# Fitting a helical minibinder to a halobacterial regulator

How can a small protein hold on to a surface where oily and charged side chains lie close together? Nonpolar groups gain from being buried, but only if their shapes fit, while polar groups need partners to replace the water they give up. Our target, a metal-dependent transcriptional regulator from Halobacteria (possibly just one domain of it), poses both problems.

Target sequence: MSGAPQYLLAIYIEEHRRGPPIPPGRLAEMLERSPAAATEMCQRLAEDGLVSYEAYEGATLTESGRDRAAQLHETYVTVSWFFRGVLDLDEYETEAMALAGLVSPTVTERLAAALPADAAAESGVGGSVDGTDTTDSDPDDPDDR

The starting binder has 87 residues and three helices: SEELRRKFNNVISLLEELIRRRRELGLDKEFVRDLEEVVDGLRRYLKAYERGDEEAMKRIIESMKPRARRILTKITSIIKRRERRMQ

Predicted complex (target, then binder):
Amino acid sequence: MSGAPQYLLAIYIEEHRRGPPIPPGRLAEMLERSPAAATEMCQRLAEDGLVSYEAYEGATLTESGRDRAAQLHETYVTVSWFFRGVLDLDEYETEAMALAGLVSPTVTERLAAALPADAAAESGVGGSVDGTDTTDSDPDDPDDR
Amino acid sequence: SEELRRKFNNVISLLEELIRRRRELGLDKEFVRDLEEVVDGLRRYLKAYERGDEEAMKRIIESMKPRARRILTKITSIIKRRERRMQ
């Protein structure tokens, strides 16, 4: 599953840009992979409980998938800041995602814990996602009636 | 500033993790050397920043750019190679 982290990260980024679900063709474009490879990975991520995948609509992160992706995103932001902000390099997005995907979960977890106020807000979503908050608010939402 | 130092230390940690896992990740010697040189450059940059030496900071950035570009050029092919091995 060496490509799984980059797909999780790509779905996370696109959910924030465009909203879920994310078509596998879009992921294939972002990661420079074939559409067939993207579809297969979405199916495998769904089997692992990290996305909810519908063939005609695309992928949506589950709570567990979003937790993993949020940690990868902190690494992605750090790498992007370095390439663009420090080194003034262009067109680094695919490479920053690749680097974030190579980092072990332990390093990703350590980076997430050390981030500043924006990261604390995002880390609060990603780093301290416990099911209690989400579970408590979902069972009794009557608004849509 | 503490936030800038933390960001640089985070980049250093990320690159050192890759160096540590070089055999597992199949990184060639030139790629590892480029990672090592960027890590060294970042450490020198932090020292220059702490003493306010803007000229040293600029020189260190310029020396790191070619190596960082080579890292960027190779990294996506490394990932794609690892994905093919999983098939």
């Amino acid at each position: 599953m060496s490509g799984a982290p980059q797909y999780l990260l790509a779905i996370y980024i696109e959910e924030h840009r465009r909203g879920p679900p994310i078509p596998p063709g879009r992921l294939a474009e972002m990661l420079e992979r074939s559409p067939a490879a993207a579809t297969e990975m979405c199916q495998r991520l769904a089997e692992d409980g990290l996305v909810s995948y519908e063939a005609y609509e695309g992928a949506t992160l589950t709570e567990s998938g979003r937790d993993r992706a949020a940690q990868l995103h902190e690494t992605y932001v750090t790498v992007s800041w370095f390439f663009r902000g420090v080194l003034d390099l262009d067109e680094y997005e695919t490479e920053a995602m690749a680097l974030a995907g190579l980092v072990s979960p332990t390093v990703t977890e350590r980076l997430a814990a050390a981030l500043p106020a924006d990261a604390a807000a995002e880390s609060g979503v990603g780093g301290s996602v416990d099911g209690t908050d989400t579970t408590d608010s979902d069972p009794d939402d009557p608004d849509d009636r | 500033s503490e936030e800038l130092r933390r960001k640089f230390n985070n980049v250093i940690s990320l690159l050192e993790e890759l160096i540590r896992r070089r055999r597992e990740l199949g990184l060639d010697k030139e790629f590892v050397r480029d990672l090592e040189e960027v890590v060294d450059g970042l450490r020198r940059y932090l020292k220059a920043y702490e003493r306010g030496d803007e000229e040293a900071m600029k020189r260190i950035i310029e020396s790191m750019k070619p190596r960082a570009r080579r890292i960027l050029t190779k990294i996506t092919s490394i990932i794609k190679r690892r994905e093919r091995r999983m098939q």

All structures and binding outcomes here come from computer prediction, and none is measured. Every change is made in the binder, and each variant is compared with the parent, the best design so far.

## The polar rim and the aromatic patch

How would you label the Thr76→Lys variant: gain, loss or neutral for binding?

Prediction: Neutral. On helix 3, threonine rests against target Glu95. Lysine forms salt bridges with target Glu32 and Glu95 and also reaches Thr94. Exposed charge pairs compete with water, which may be why the lysine earns no place in the parent.

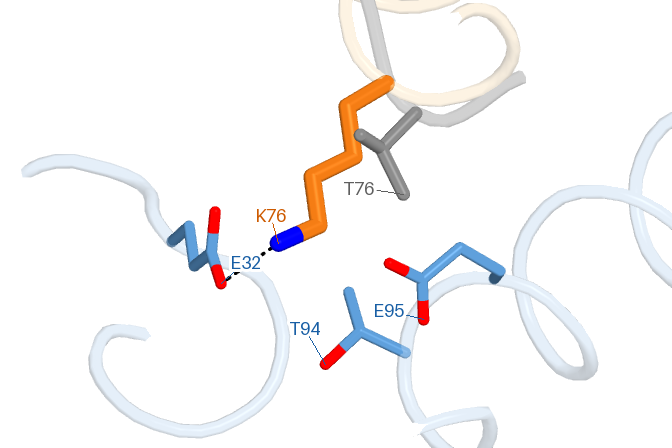
Thr76→Lys beside target Glu32, Thr94 and Glu95, with the old binder overlaid on the new pose; close-ups show old side chains in gray, new ones in orange and target residues in blue. Each close-up shows one of several predicted models, with close polar atoms joined by dashes; the text goes by what most predictions agree on, which may be fewer bonds.

Is binding better after Phe8→Ala, Leu42→Phe and Leu72→Tyr together?

Prediction: No, it's worse. On helix 1, Phe8 covers target Trp81 and Val86, whereas alanine only grazes Trp81. The new rings on helices 2 and 3 extend their reach, Phe42 to target Trp81 and Tyr72 to target Leu89. But the pose shifts, and binder Ile61 and Met64 lose target Leu87. Redistributing bulk may spoil the fit, though no single change can be blamed.

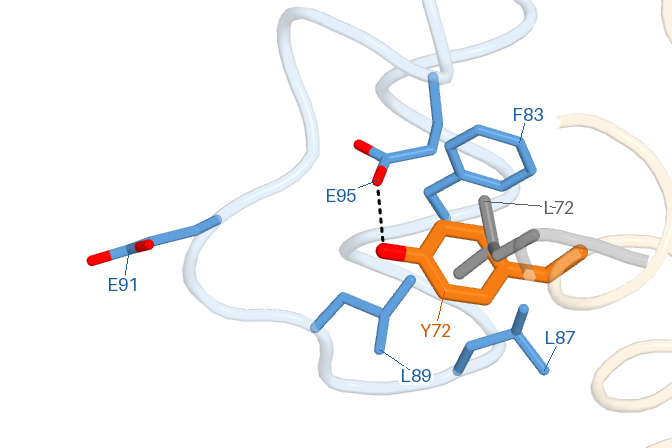
Leu72→Tyr among target Phe83, Leu87, Leu89 and Glu95.

Is the Glu3→Met variant predicted to be the better binder?

Prediction: No, comparable. At the start of helix 1, neither side chain makes lasting contact with the target, so the added nonpolar surface has little to grip.

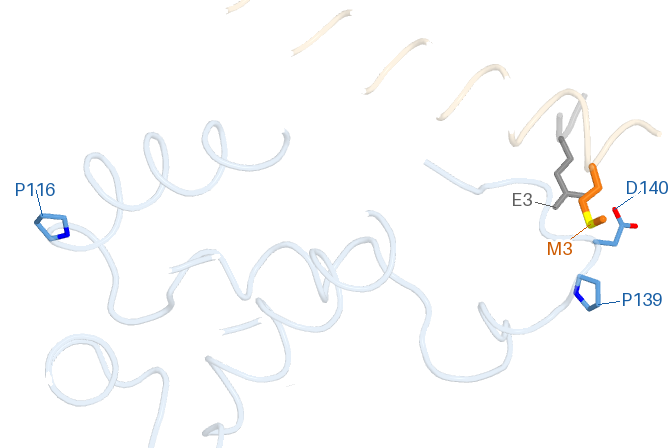
Glu3→Met with target Pro116, Pro139 and Asp140.

Is Glu83→Ser a gain, a loss or neutral?

Prediction: A loss. Near the end of helix 3, glutamate forms a salt bridge with target Arg33, touches Gly3 and makes a backbone hydrogen bond to Ser2. Serine offers only a hydrogen bond to Ser2, apparently a poor substitute for a long, charged side chain.

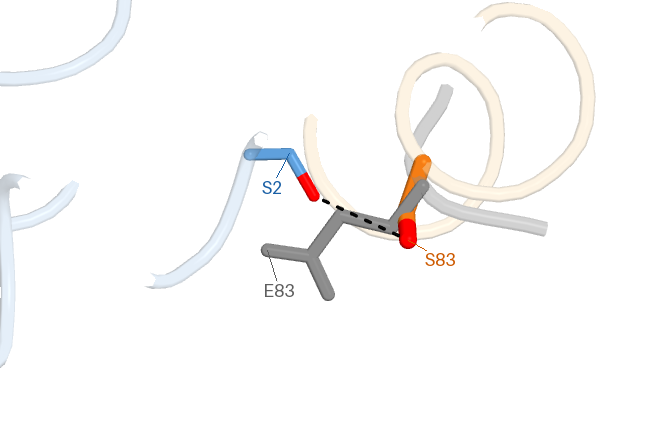
Glu83→Ser beside target Ser2, with the old binder overlaid on the new pose.

## The contact faces of helices 1 and 3

Does binding improve with Leu14→Tyr, Ile75→Gln and Lys80→Leu?

Prediction: No, it's far worse, and the model finds no reliable way to place the binder. In the parent, Leu14 meets target Thr75 and Val103, Ile75 lies against target Glu95, Ala98, Leu99 and Leu102, and Lys80 sits by the like-charged target Arg33. Crowding by tyrosine or burial of glutamine's amide could be responsible, but we cannot separate them.

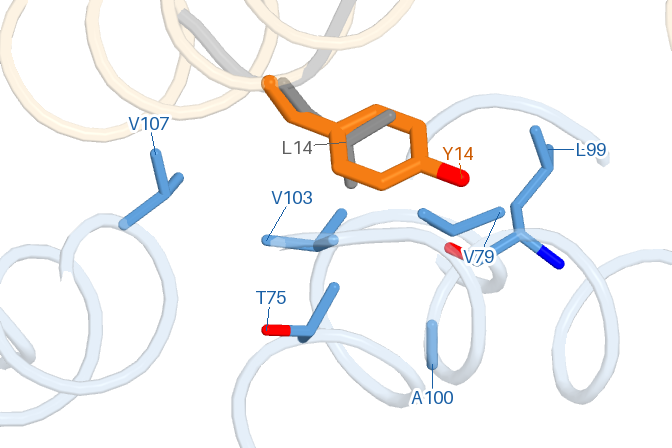
Leu14→Tyr, overlaid on the parent's pose, among target Thr75, Val79, Val103 and Val107.

Is the variant with Leu18→Ala, Ile61→Leu and Arg82→Glu expected to bind better?

Prediction: No, far worse. Shortening Leu18 on helix 1 removes its contact with target Leu102. On helix 3, Leu61 keeps target Val86 but loses Leu87, and Glu82 gives up arginine's faint contacts. Binder Arg21 also loses its hydrogen bond to the target Leu102 backbone. Thinner packing at both ends of the nonpolar surface is a plausible cause.

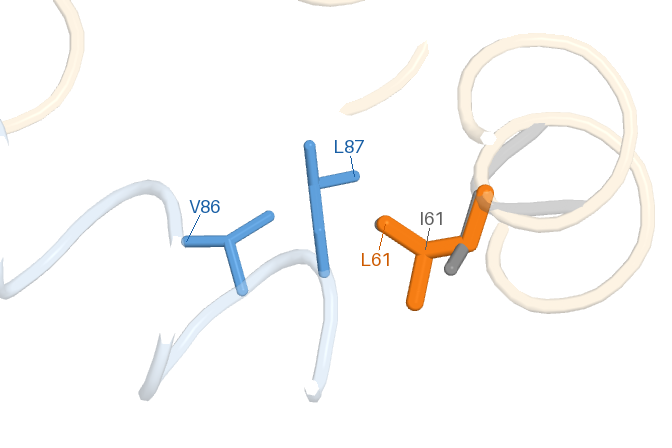
Ile61→Leu beside target Val86 and Leu87, with the old binder overlaid on the new pose.

Which label fits Glu83→Ala: gain, loss or neutral?

Prediction: Loss. Alanine merely brushes target Met1. Like serine, it cannot pair with target Arg33, which suggests that this salt bridge is worth keeping.

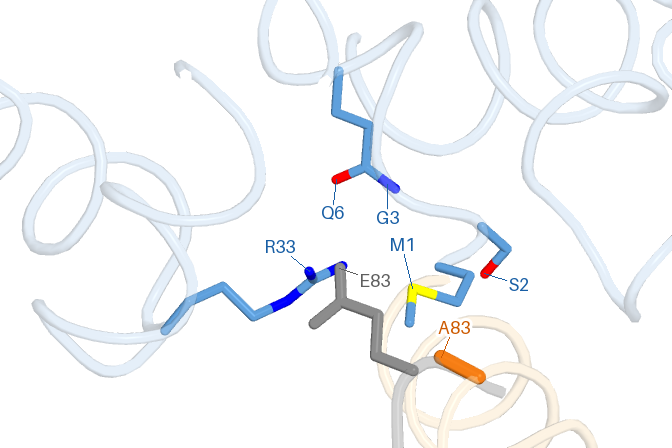
Glu83→Ala near target Met1, Ser2, Gly3 and Arg33.

Is binding better after Phe8→Leu?

Prediction: Not better; essentially unchanged. Leucine loses target Val86 but still leans on Trp81, so an aromatic ring seems unnecessary here. The parent remains the starting design.

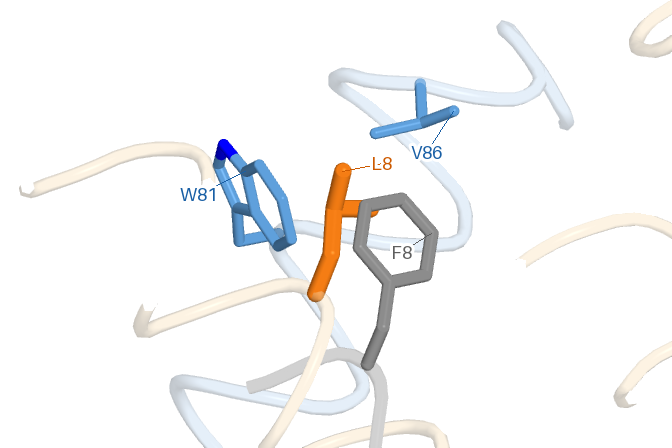
Phe8→Leu beside target Trp81 and Val86.

## The Ser104 loop and the nonpolar center

Is the Glu17→Asp variant predicted to be the stronger binder?

Prediction: Yes, by a wide margin. On helix 1, glutamate simply rests against target Val107. Aspartate keeps that contact and hydrogen-bonds to both the backbone and the side chain of target Ser104. The charge is the same, so the likely advantage is geometry: one carbon shorter, the side chain holds its carboxylate where the loop can meet it. Binder Arg21 now touches target Ser104 too, and binder Leu14 reaches target Leu111. This variant becomes the parent.

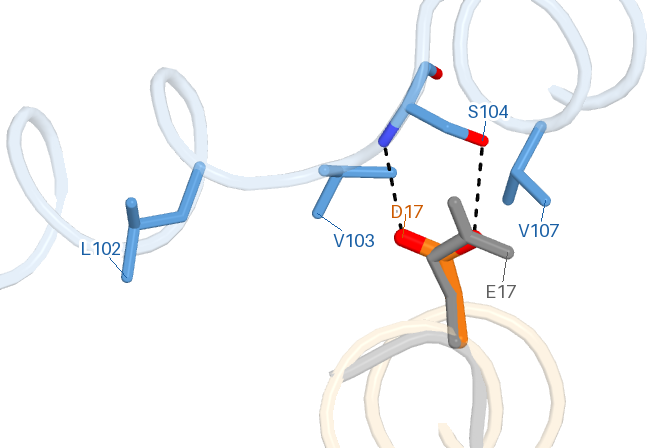
Glu17→Asp beside target Ser104 and Val107, with the old binder overlaid on the new pose.

How would you label Lys7→Glu, Ala68→Asp and Leu72→Phe together?

Prediction: A large loss, with no trustworthy pose. In the parent, Lys7 lies on target Trp81, while Ala68 and Leu72 on helix 3 both meet target Phe83. Aspartate would bring a charge against that ring, and phenylalanine might crowd it, but neither change is isolated.

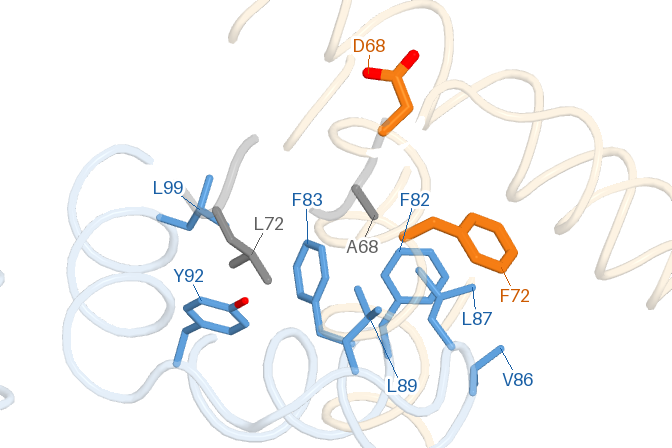
Leu72→Phe and Ala68→Asp, overlaid on the parent's pose, near target Phe82, Phe83, Leu87 and Tyr92.

Is binding better after Leu4→Lys, Ile75→Thr and Lys80→Arg?

Prediction: No, about the same. On helix 1, Lys4 makes lighter contact with target Trp81 than leucine does. Thr75, branched like isoleucine, keeps target Ala98 and Leu99 and trades Glu95 for Leu102. Arg80 preserves lysine's salt bridge and hydrogen bond to target Glu32. Similar shape and charge may explain the tolerance, and the parent stays.

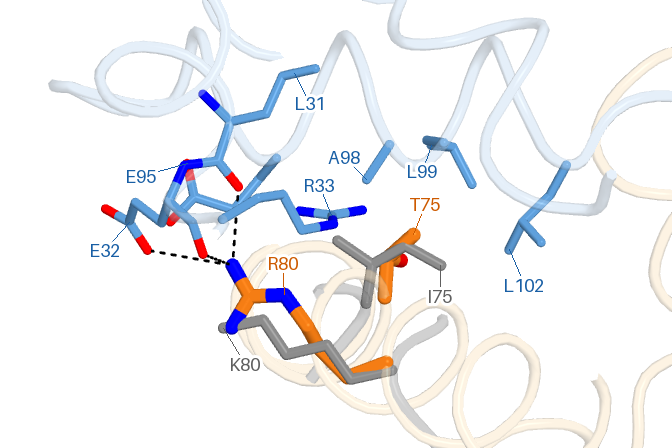
Ile75→Thr and Lys80→Arg near target Glu32, Arg33, Ala98, Leu99 and Leu102.

## Helix 1 and the binder's ends

On this parent, is Glu3→Met expected to make the better binder?

Prediction: No, comparable. Glutamate has no lasting partner, and methionine only skims target Leu115, presumably too lightly to matter.

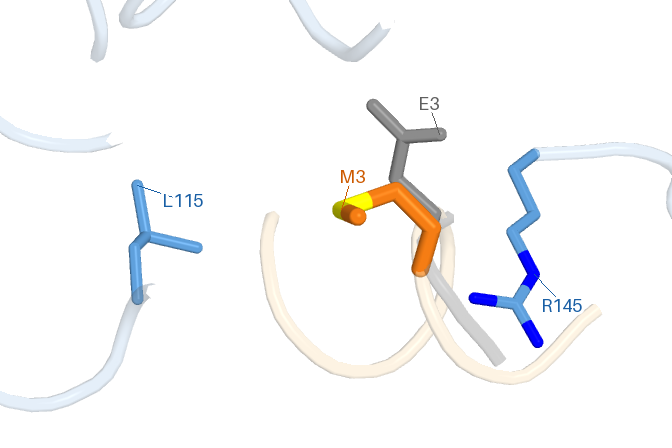
Glu3→Met with target Leu115 and Arg145, with the old binder overlaid on the new pose.

Gain, loss or neutral for Val11→Trp, Leu18→Tyr and Arg69→Tyr?

Prediction: A large loss, leaving the binder's placement uncertain. In the parent, Val11 fits against target Trp81 and Phe82, Leu18 meets target Leu102 and Val103, and Arg69 on helix 3 grazes target Leu89 and Tyr92. Large rings may not fit where the two aliphatic side chains already pack.

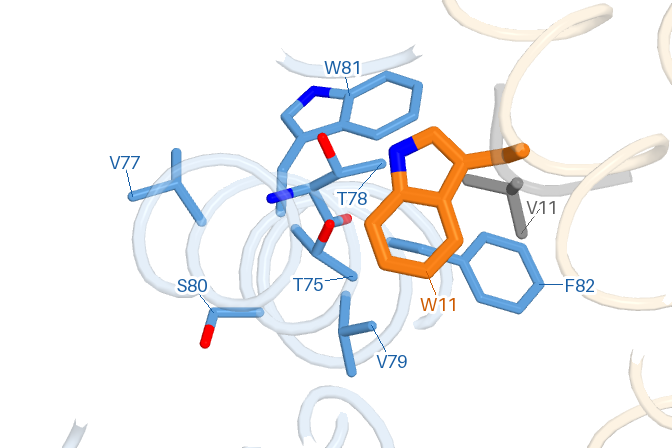
Val11→Trp, overlaid on the parent's pose, near target Thr78, Val79, Trp81 and Phe82.

Does Met86→Ala improve binding?

Prediction: No, it's unchanged. At the tip of helix 3, methionine hardly reaches target Ser2, and alanine has no lasting contact. There seems to be little to lose.

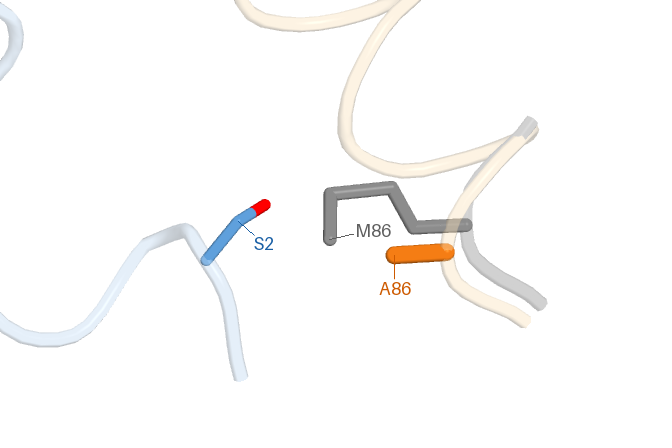
Met86→Ala near target Ser2.

Is the variant with Phe8→Val, Val11→Ser and Leu14→Thr predicted to bind better?

Prediction: No, far worse. Val8 retains target Trp81 but not Val86, Ser11 only skims target Trp81 and Phe82, and Thr14 keeps target Val103 while losing Val79 and Leu111. Shrinking three neighbors on one helical face, and making two of them polar, probably buries too little nonpolar surface.

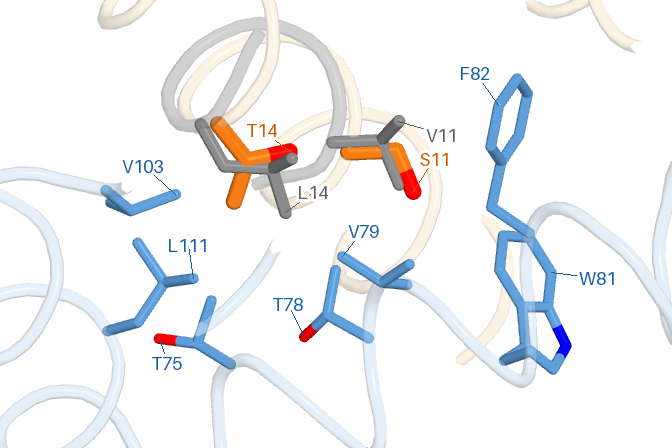
Leu14→Thr and Val11→Ser facing target Val79, Trp81, Phe82, Val103 and Leu111.

What label would you give Lys7→Gly?

Prediction: Neutral. Lysine lies against target Trp81, while glycine just brushes it and Thr78. That side-chain contact appears dispensable, and the parent still carries only Glu17→Asp.

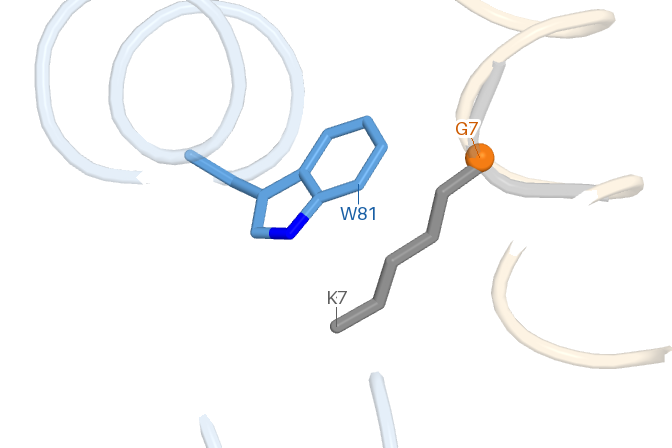
Lys7→Gly beside target Trp81.

Is binding better after Leu4→Lys, Phe8→Leu and Leu14→Val?

Prediction: Better, yes. Lys4 and Leu8 both lie against target Trp81, although Leu8 gives up Val86. Val14 keeps target Val103 but loses Val79 and Leu111, and binder Met64 gains target Phe82. These contacts do not readily explain the gain, and the credit belongs to the set. Valine resembles threonine without the hydroxyl, so position 14 may tolerate shrinking if it stays nonpolar, but the accompanying changes differ too. This variant becomes the parent.

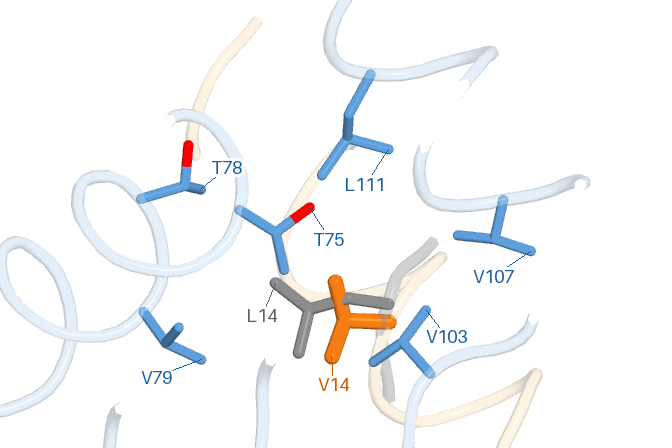
Leu14→Val near target Thr75, Val79, Val103 and Leu111.

## What the target asks of a binder

The best design overall carries Leu4→Lys, Phe8→Leu, Leu14→Val and Glu17→Asp. It has a confidently modelled interface and is predicted to bind far better than the start.

Final sequence: SEEKRRKLNNVISVLEDLIRRRRELGLDKEFVRDLEEVVDGLRRYLKAYERGDEEAMKRIIESMKPRARRILTKITSIIKRRERRMQ

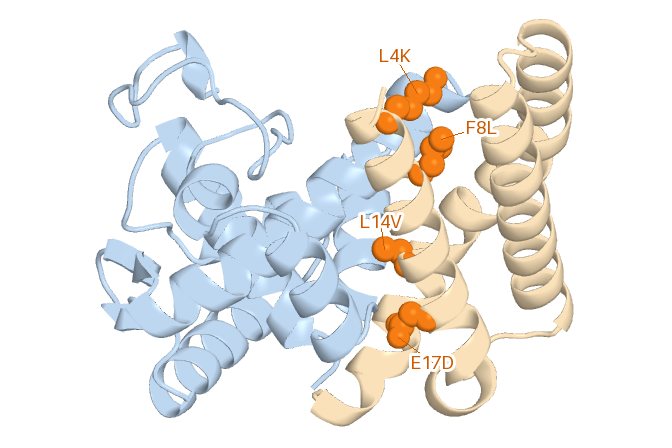
The final complex, with the target in pale blue, the binder in pale orange and side chains that differ from the start as orange spheres.

The predictions favor two acidic anchors on the binder, each supported by single changes: a short Asp17 to hydrogen-bond with target Ser104, and Glu83 to pair with target Arg33. Another salt bridge, from binder position 76, brings no predicted benefit.

Between the anchors, they favor modest nonpolar side chains. Binder Leu8 and Val11 face target Trp81 and Phe82, while binder Val14 and Leu18 meet target Val103 and Leu102. On helix 3, Ile61, Ala68, Leu72 and Ile75 cover target Leu87, Phe83 and Leu99. Binder positions 3, 7 and 86 appear more forgiving.

Most of the evidence on this nonpolar face comes from combined changes, so its lessons are less certain. The predictions argue against large rings at binder positions 11, 14, 18 and 72, a charge at 68, and stripping nonpolar surface from the middle of helix 1.